Minibinder variants against an Actinomycetes DoxX family membrane protein

The target is a DoxX family membrane protein from Actinomycetes.

Target sequence: MIHPVKAAARLMLGSLFVMGGLNQLKDQTYTGGLLDEARQRYGLPEVAAPADLVRLNGAAMLTCGASLALGIAPRTSALALAALLQPTNVVGHAFWSMDDPRKAFVERNHFMSNVAISGGLLAVAAD

Starting binder sequence: SMAEFWKEVFKEFMEQIDEMAEKEDEFIENNPNASFLQLGLEIHKLEFPVIKTTLSKIILEQIGEAVFEEFEEFAEDVEEQIEEAEEEIEALN

Backbone model:
Amino acid sequence: MIHPVKAAARLMLGSLFVMGGLNQLKDQTYTGGLLDEARQRYGLPEVAAPADLVRLNGAAMLTCGASLALGIAPRTSALALAALLQPTNVVGHAFWSMDDPRKAFVERNHFMSNVAISGGLLAVAAD
Amino acid sequence: SMAEFWKEVFKEFMEQIDEMAEKEDEFIENNPNASFLQLGLEIHKLEFPVIKTTLSKIILEQIGEAVFEEFEEFAEDVEEQIEEAEEEIEALN
């Protein structure tokens, strides 16, 4: 028997990652730029083109997000999405590295929203 | 070599991602009224076989046969759940 509240939670969480993944597969320019800036900031080697890493992340988000929304292997999907979200959060919402206080405030809110989403994903994985 | 293994796996996977993205875009364009569940099902049907094949290669070469066998059983269960979801979604239409 599908629990309707739990099913709604999985659908709500999964839809975010499906939409985000589709956007990443359609356009890698913005996210690829953020990724390249983060690599340079942390001195990390370039193991692949930034656009390719964005496409890889987008495909993983799409598969796991769709899986979570459909209730297919939901615990595994939720864990995978939580893991994928952490580098995305650090790369995309590094408010600690921003000079503009208005931008830093906005990006801190986005970062904390992703922390809350991670909490929801972990609650699904623990179920 | 190990470096050549990862380069080949990555190259093949990126090519498959490009194909999947085209098919997903075509589905969205051709089915503007598709429900979110229908979209999710189509995405999963397109992407899961590619991810399964890629992860199977990586797990067998980098981790070991015991984990590979467990992954293959998990992937079969996922494939069965995809078929069940497809039947349920078709029943709603």

All structures and binding outcomes here are computed predictions, with no measured affinities behind them.

The first design, I82L, is a better predicted binder than the starting sequence. In binder helix 3, I82 only grazes target I72, whereas leucine packs against it. The two side chains are equal in size, so leucine's different branching probably accounts for the fit. This design becomes the parent sequence, to which the next mutation is added.

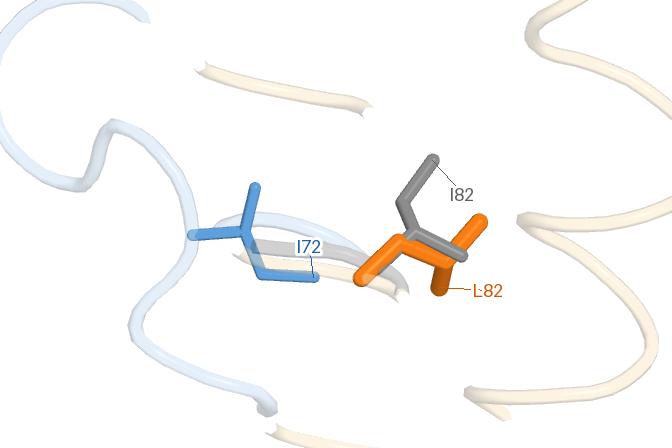
I82L beside target I72, with the old side chain in gray, the new one in orange and the target in blue. Only one of the repeated predictions is pictured each time, with dashes for its possible hydrogen bonds; a bond that most other predictions lack is treated as absent in the text.

L82Y is predicted to weaken binding greatly. Leucine rests against target I72, but with tyrosine the complex cannot be modelled reliably. The rigid aromatic ring may be too bulky for this spot. The parent sequence keeps L82.

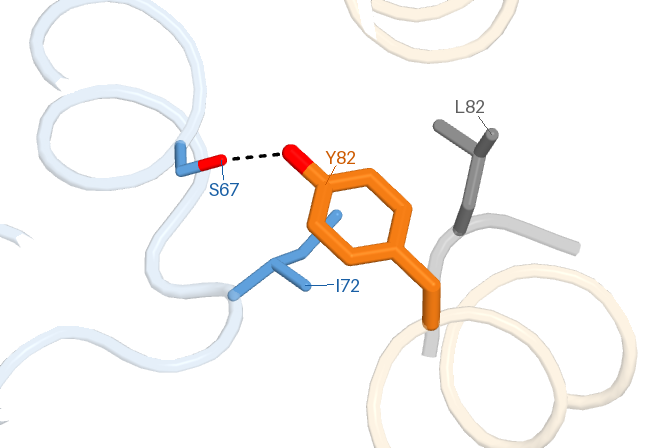
L82Y with target S67 and I72.

With D18L, predicted binding is far weaker. D18, in binder helix 1, forms a salt bridge with target R55, and the variant has no dependable binding pose. Leucine cannot balance the arginine's positive charge, which suggests that the ion pair matters. D18 stays.

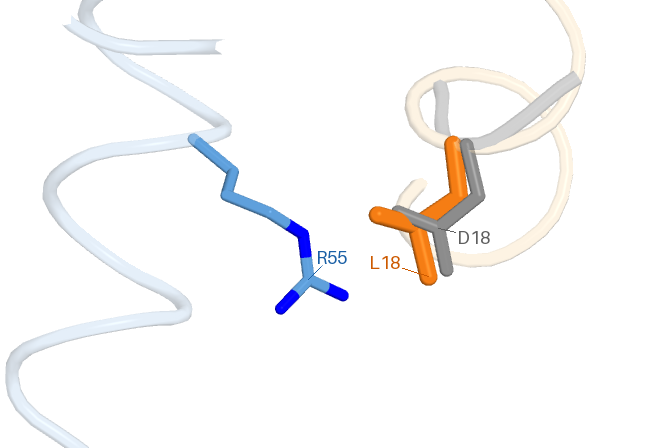
D18L overlaid on the parent pose, with target R55.

E47R is predicted to be highly damaging. From binder helix 2, E47 lies against target L62 and hydrogen bonds to the side chain and backbone of target T63. No convincing complex emerges with arginine, whose long, positively charged side chain may be hard to fit against this largely nonpolar surface. The mutation is dropped.

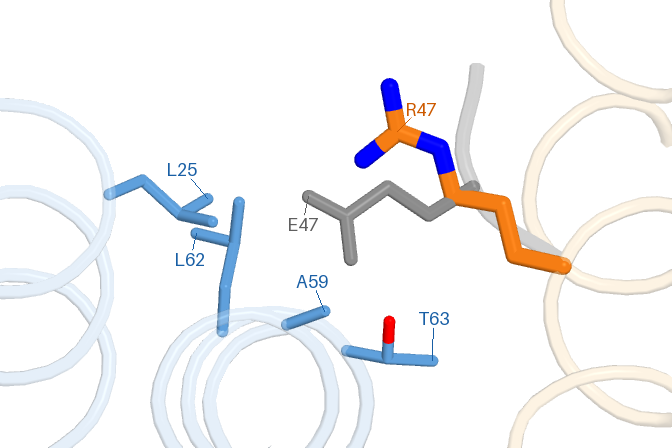
E47R with target L25, A59, L62 and T63.

The F10R design is a much poorer predicted binder. F10, in binder helix 1, packs against target D52. Although arginine could in principle pair with that aspartate, the variant cannot be placed with confidence, so the ring's packing may count for more than a complementary charge. F10 is retained.

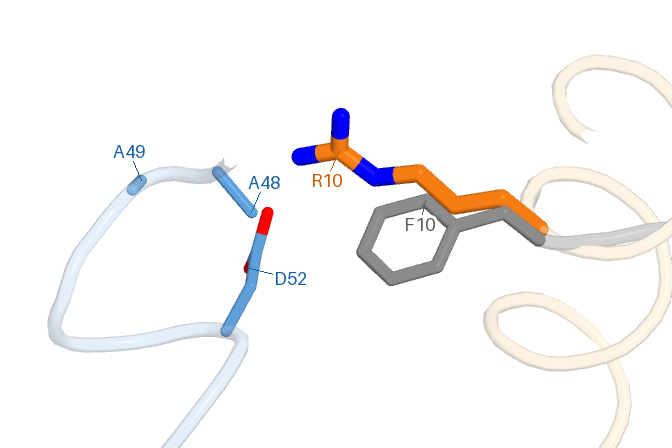
F10R overlaid on the parent pose, with target A48, A49 and D52.

I43Y is predicted to destabilize the complex severely. In binder helix 2, I43 sits against target L62 and A66, a nonpolar patch suited to an aliphatic side chain. The tyrosine variant's pose is uncertain, plausibly because the ring needs more room and its hydroxyl needs a partner. The parent sequence is unchanged.

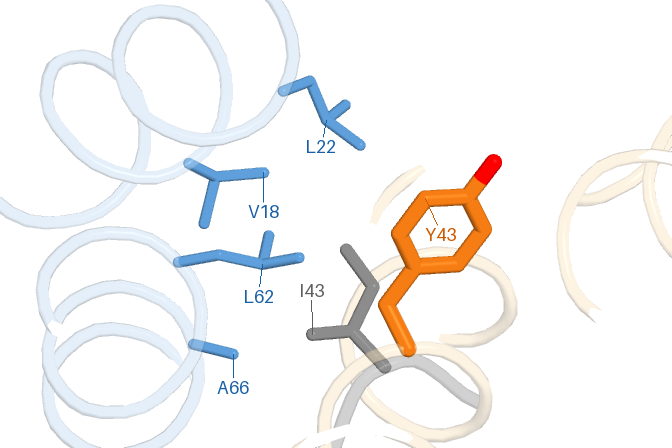
I43Y with target V18, L22, L62 and A66.

D25F is predicted to strengthen binding. D25, in binder helix 1, makes no lasting contact with the target, while phenylalanine reaches target L22, L25 and K26. The gain probably comes from covering the leucines and the hydrocarbon part of the lysine with a large nonpolar ring. D25F joins the parent sequence.

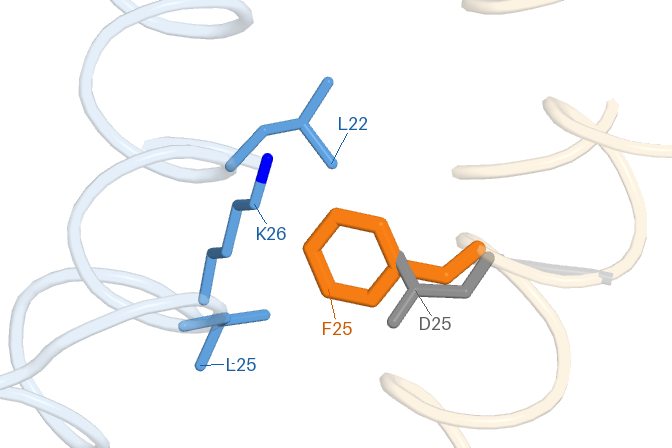
D25F with target L22, L25 and K26.

With E47G, predicted binding is stronger, and the mutation is carried forward. Glycine gives up the packing on target L62 and the hydrogen bonds to target T63, which it now only brushes. Elsewhere, binder M14 gains contact with target R55 and binder M20 with target A59, while binder I17 leaves target R55 and L56. Together with E47R, this suggests that burying a long, charged side chain here costs more than its hydrogen bonds return.

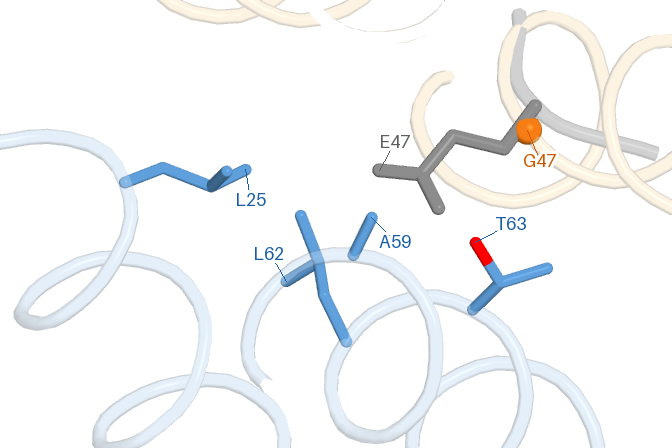
E47G with target L25, A59, L62 and T63.

I51H makes a far poorer predicted binder. I51, in binder helix 2, packs against target T63, and histidine leaves no trustworthy model of the complex. A flat, polar ring may be a poor substitute for a branched hydrocarbon beside the threonine. I51 remains.

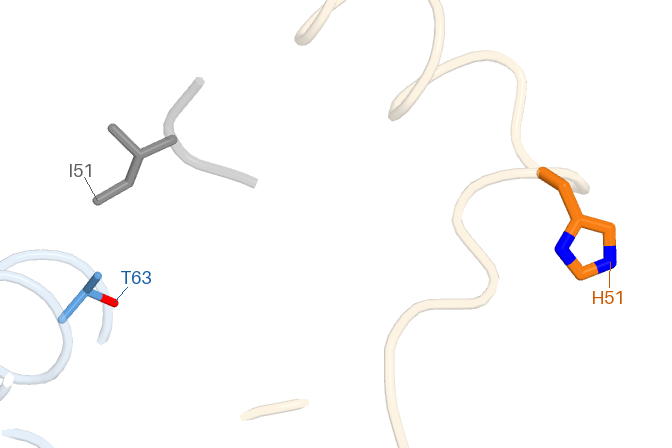
I51H overlaid on the parent pose, with target T63.

E24V+H44F is predicted to be tolerated, with binding about the same. Binder position 24 stays marginal, skimming target L25 and L62 as glutamate and target L22 and L62 as valine. Binder F44 keeps the histidine's packing on target S67 and I72, trades target A66 for T63 and loses the hydrogen bond to S67. Binder I17 also regains target R55 and L56. The mutations could each be neutral or could offset one another, and neither is kept.

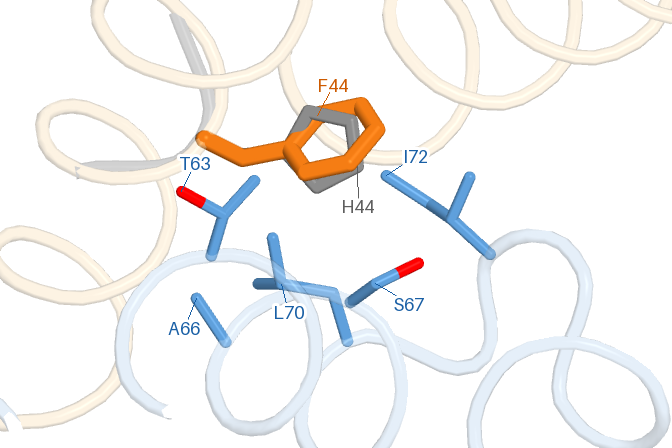
H44F with target T63, A66, S67, L70 and I72.

M14W is predicted to weaken binding sharply. The flexible M14 of binder helix 1 lies against target D52 and R55. With tryptophan no reliable pose is found, perhaps because the broad indole cannot adapt to the same space. The parent sequence keeps M14.

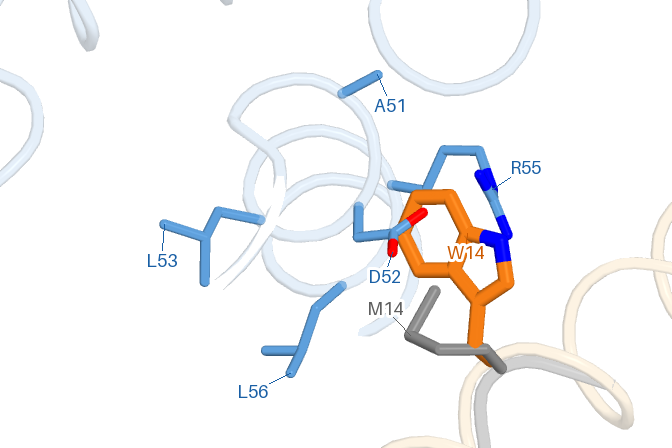
M14W overlaid on the parent pose, with target A51, D52, L53, R55 and L56.

For F36W, predicted binding is weaker. F36, in binder helix 2, covers target L11, S15 and V18; tryptophan keeps S15 and V18 but exchanges L11 for M19. Binder M14 also shifts from target R55 to L56. The larger ring seems to change how the binder sits without improving the fit, and it is not adopted.

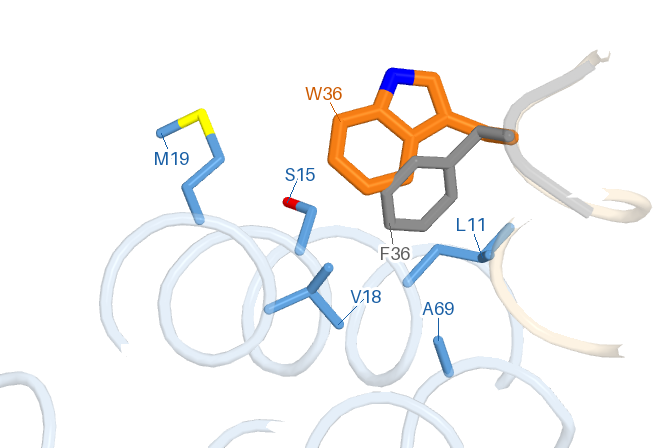
F36W with target L11, S15, V18, M19 and A69.

M14N is predicted to be damaging. Asparagine still touches target D52 and replaces the packing on target R55 with a hydrogen bond. Binder F10 moves from target D52 to L56, and binder I17 picks up target R55. Taken with M14W, this points to a need for methionine's slender nonpolar reach, even beside charged residues. M14 stays.

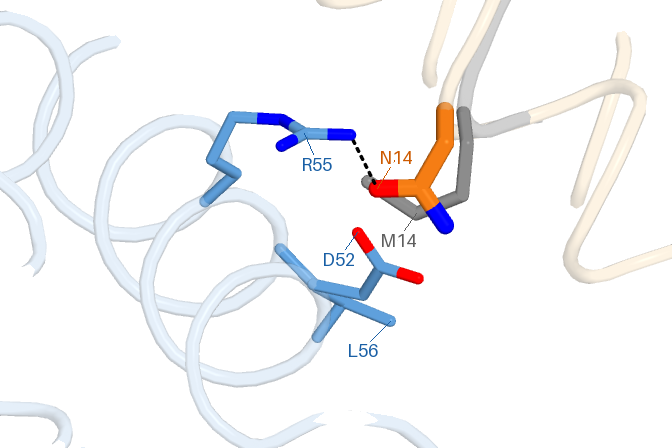
M14N with target D52, R55 and L56.

G40L+L82E is predicted to stabilize the complex, and both mutations enter the parent sequence. G40, in binder helix 2, hardly reaches target A66 and L70, whereas leucine nestles among target V18, A66, A69 and L70. Binder E82 packs against target I72, as leucine does. Binder F36 loses target V18, and binder H44 loses its hydrogen bond to target S67. Filling the nonpolar hollow is a plausible source of the gain, but neither mutation is tested alone.

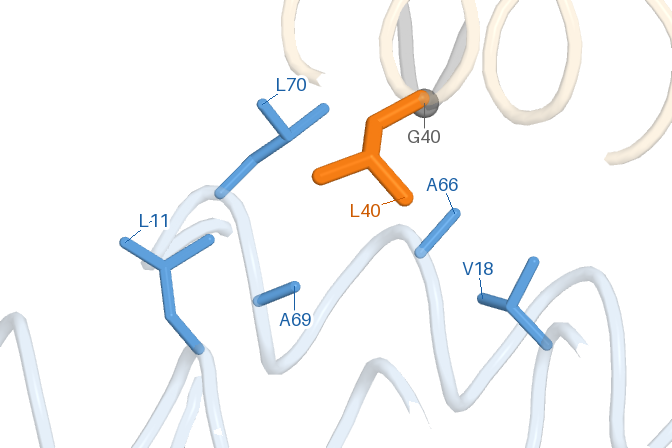
G40L with target L11, V18, A66, A69 and L70.

The V78F design is a poorer predicted binder. V78, in binder helix 3, contacts target I72, and phenylalanine extends this to target A73 and T76. Binder H44 recovers its hydrogen bond to target S67, but binder F74 loses target A73. The new ring may compete for surface that F74 already covers, and the mutation is left out.

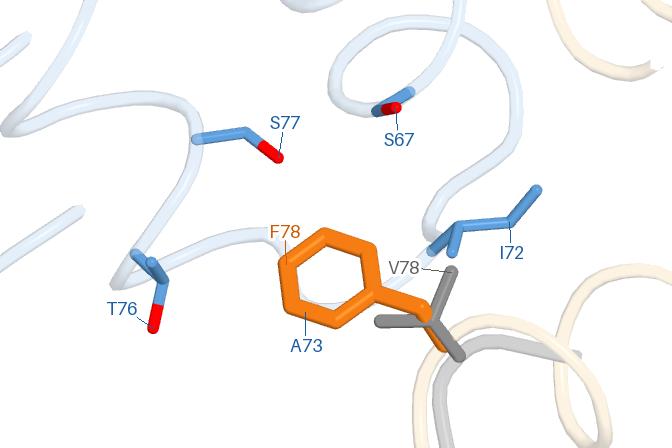
V78F with target S67, I72, A73, T76 and S77.

Q16K leaves predicted binding essentially unchanged. Neither glutamine nor lysine makes a persistent contact with the target from this position in binder helix 1, which probably explains why the added charge matters little. The parent sequence keeps Q16.

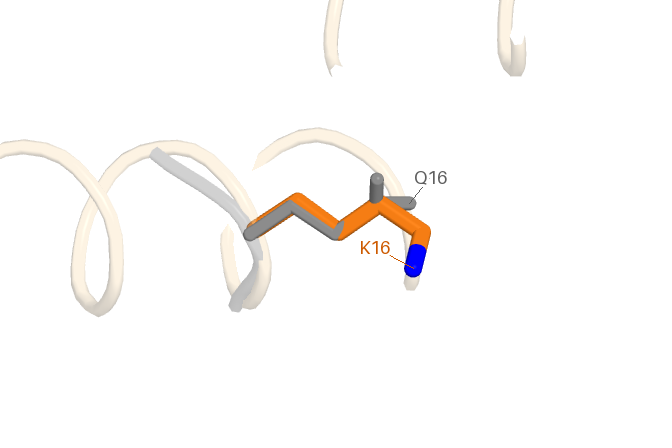
Q16K, with no target residue near enough to be drawn.

V78N is predicted to weaken binding. Like valine, asparagine touches target I72, but binder E82 loses its contact with that residue. A polar amide is probably a worse partner for isoleucine, and with V78F this suggests that the position suits a small nonpolar side chain. V78 is retained.

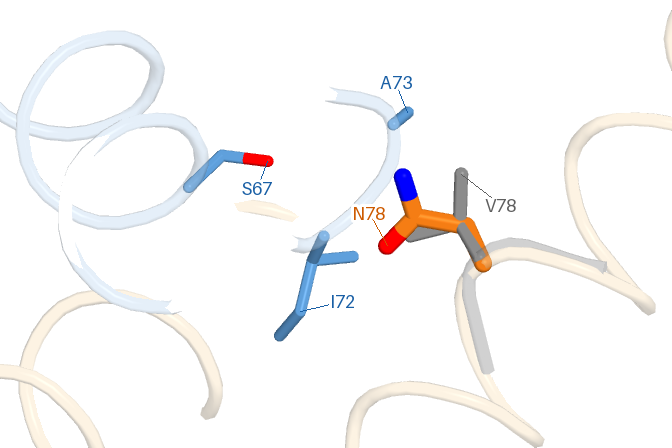
V78N with target S67, I72 and A73.

The best design overall carries D25F+G40L+E47G+I82E relative to the starting sequence, and its predicted binding is far stronger, with a confidently modelled interface.

Final binder sequence: SMAEFWKEVFKEFMEQIDEMAEKEFEFIENNPNASFLQLLLEIHKLGFPVIKTTLSKIILEQIGEAVFEEFEEFAEDVEEQEEEAEEEIEALN

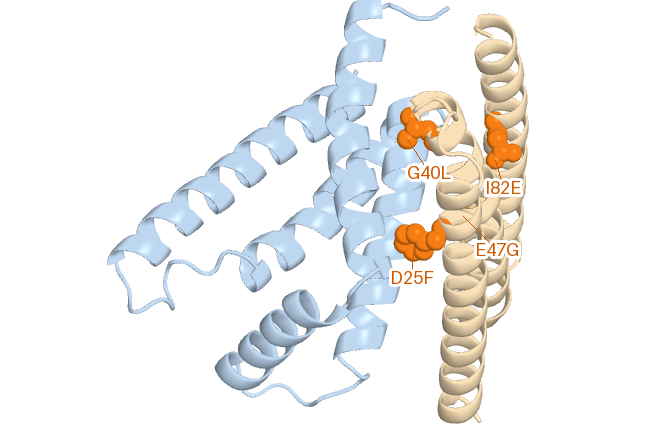
The whole final complex, with the target in pale blue, the binder in pale orange and the side chains that differ from the start as orange spheres.

The predictions favor a binder that covers this target's nonpolar surface with side chains of closely matched size. In binder helix 1, that means phenylalanine at position 25 against target L22, L25 and K26, with binder F10 and M14 packing near target D52 and binder D18 pairing with target R55. In helix 2, they favor F36 over target L11 and S15, isoleucines at binder positions 43 and 51 along target L62, T63 and A66, and glycine over glutamate or arginine at position 47. Binder L40 fills the space by target V18, A66, A69 and L70, though its predicted benefit is seen only together with L82E. In helix 3, a compact V78 and a nonaromatic side chain at position 82 meet target I72, while binder F74 and Q81, neither of them varied, contact target A73.

The predictions disfavor bulkier aromatic rings at binder positions 14, 36, 43, 78 and 82, polar or charged replacements at 10, 14, 51 and 78, and removal of the salt bridge at 18. An added contact or hydrogen bond does not by itself make a better predicted binder, particularly when it displaces existing packing.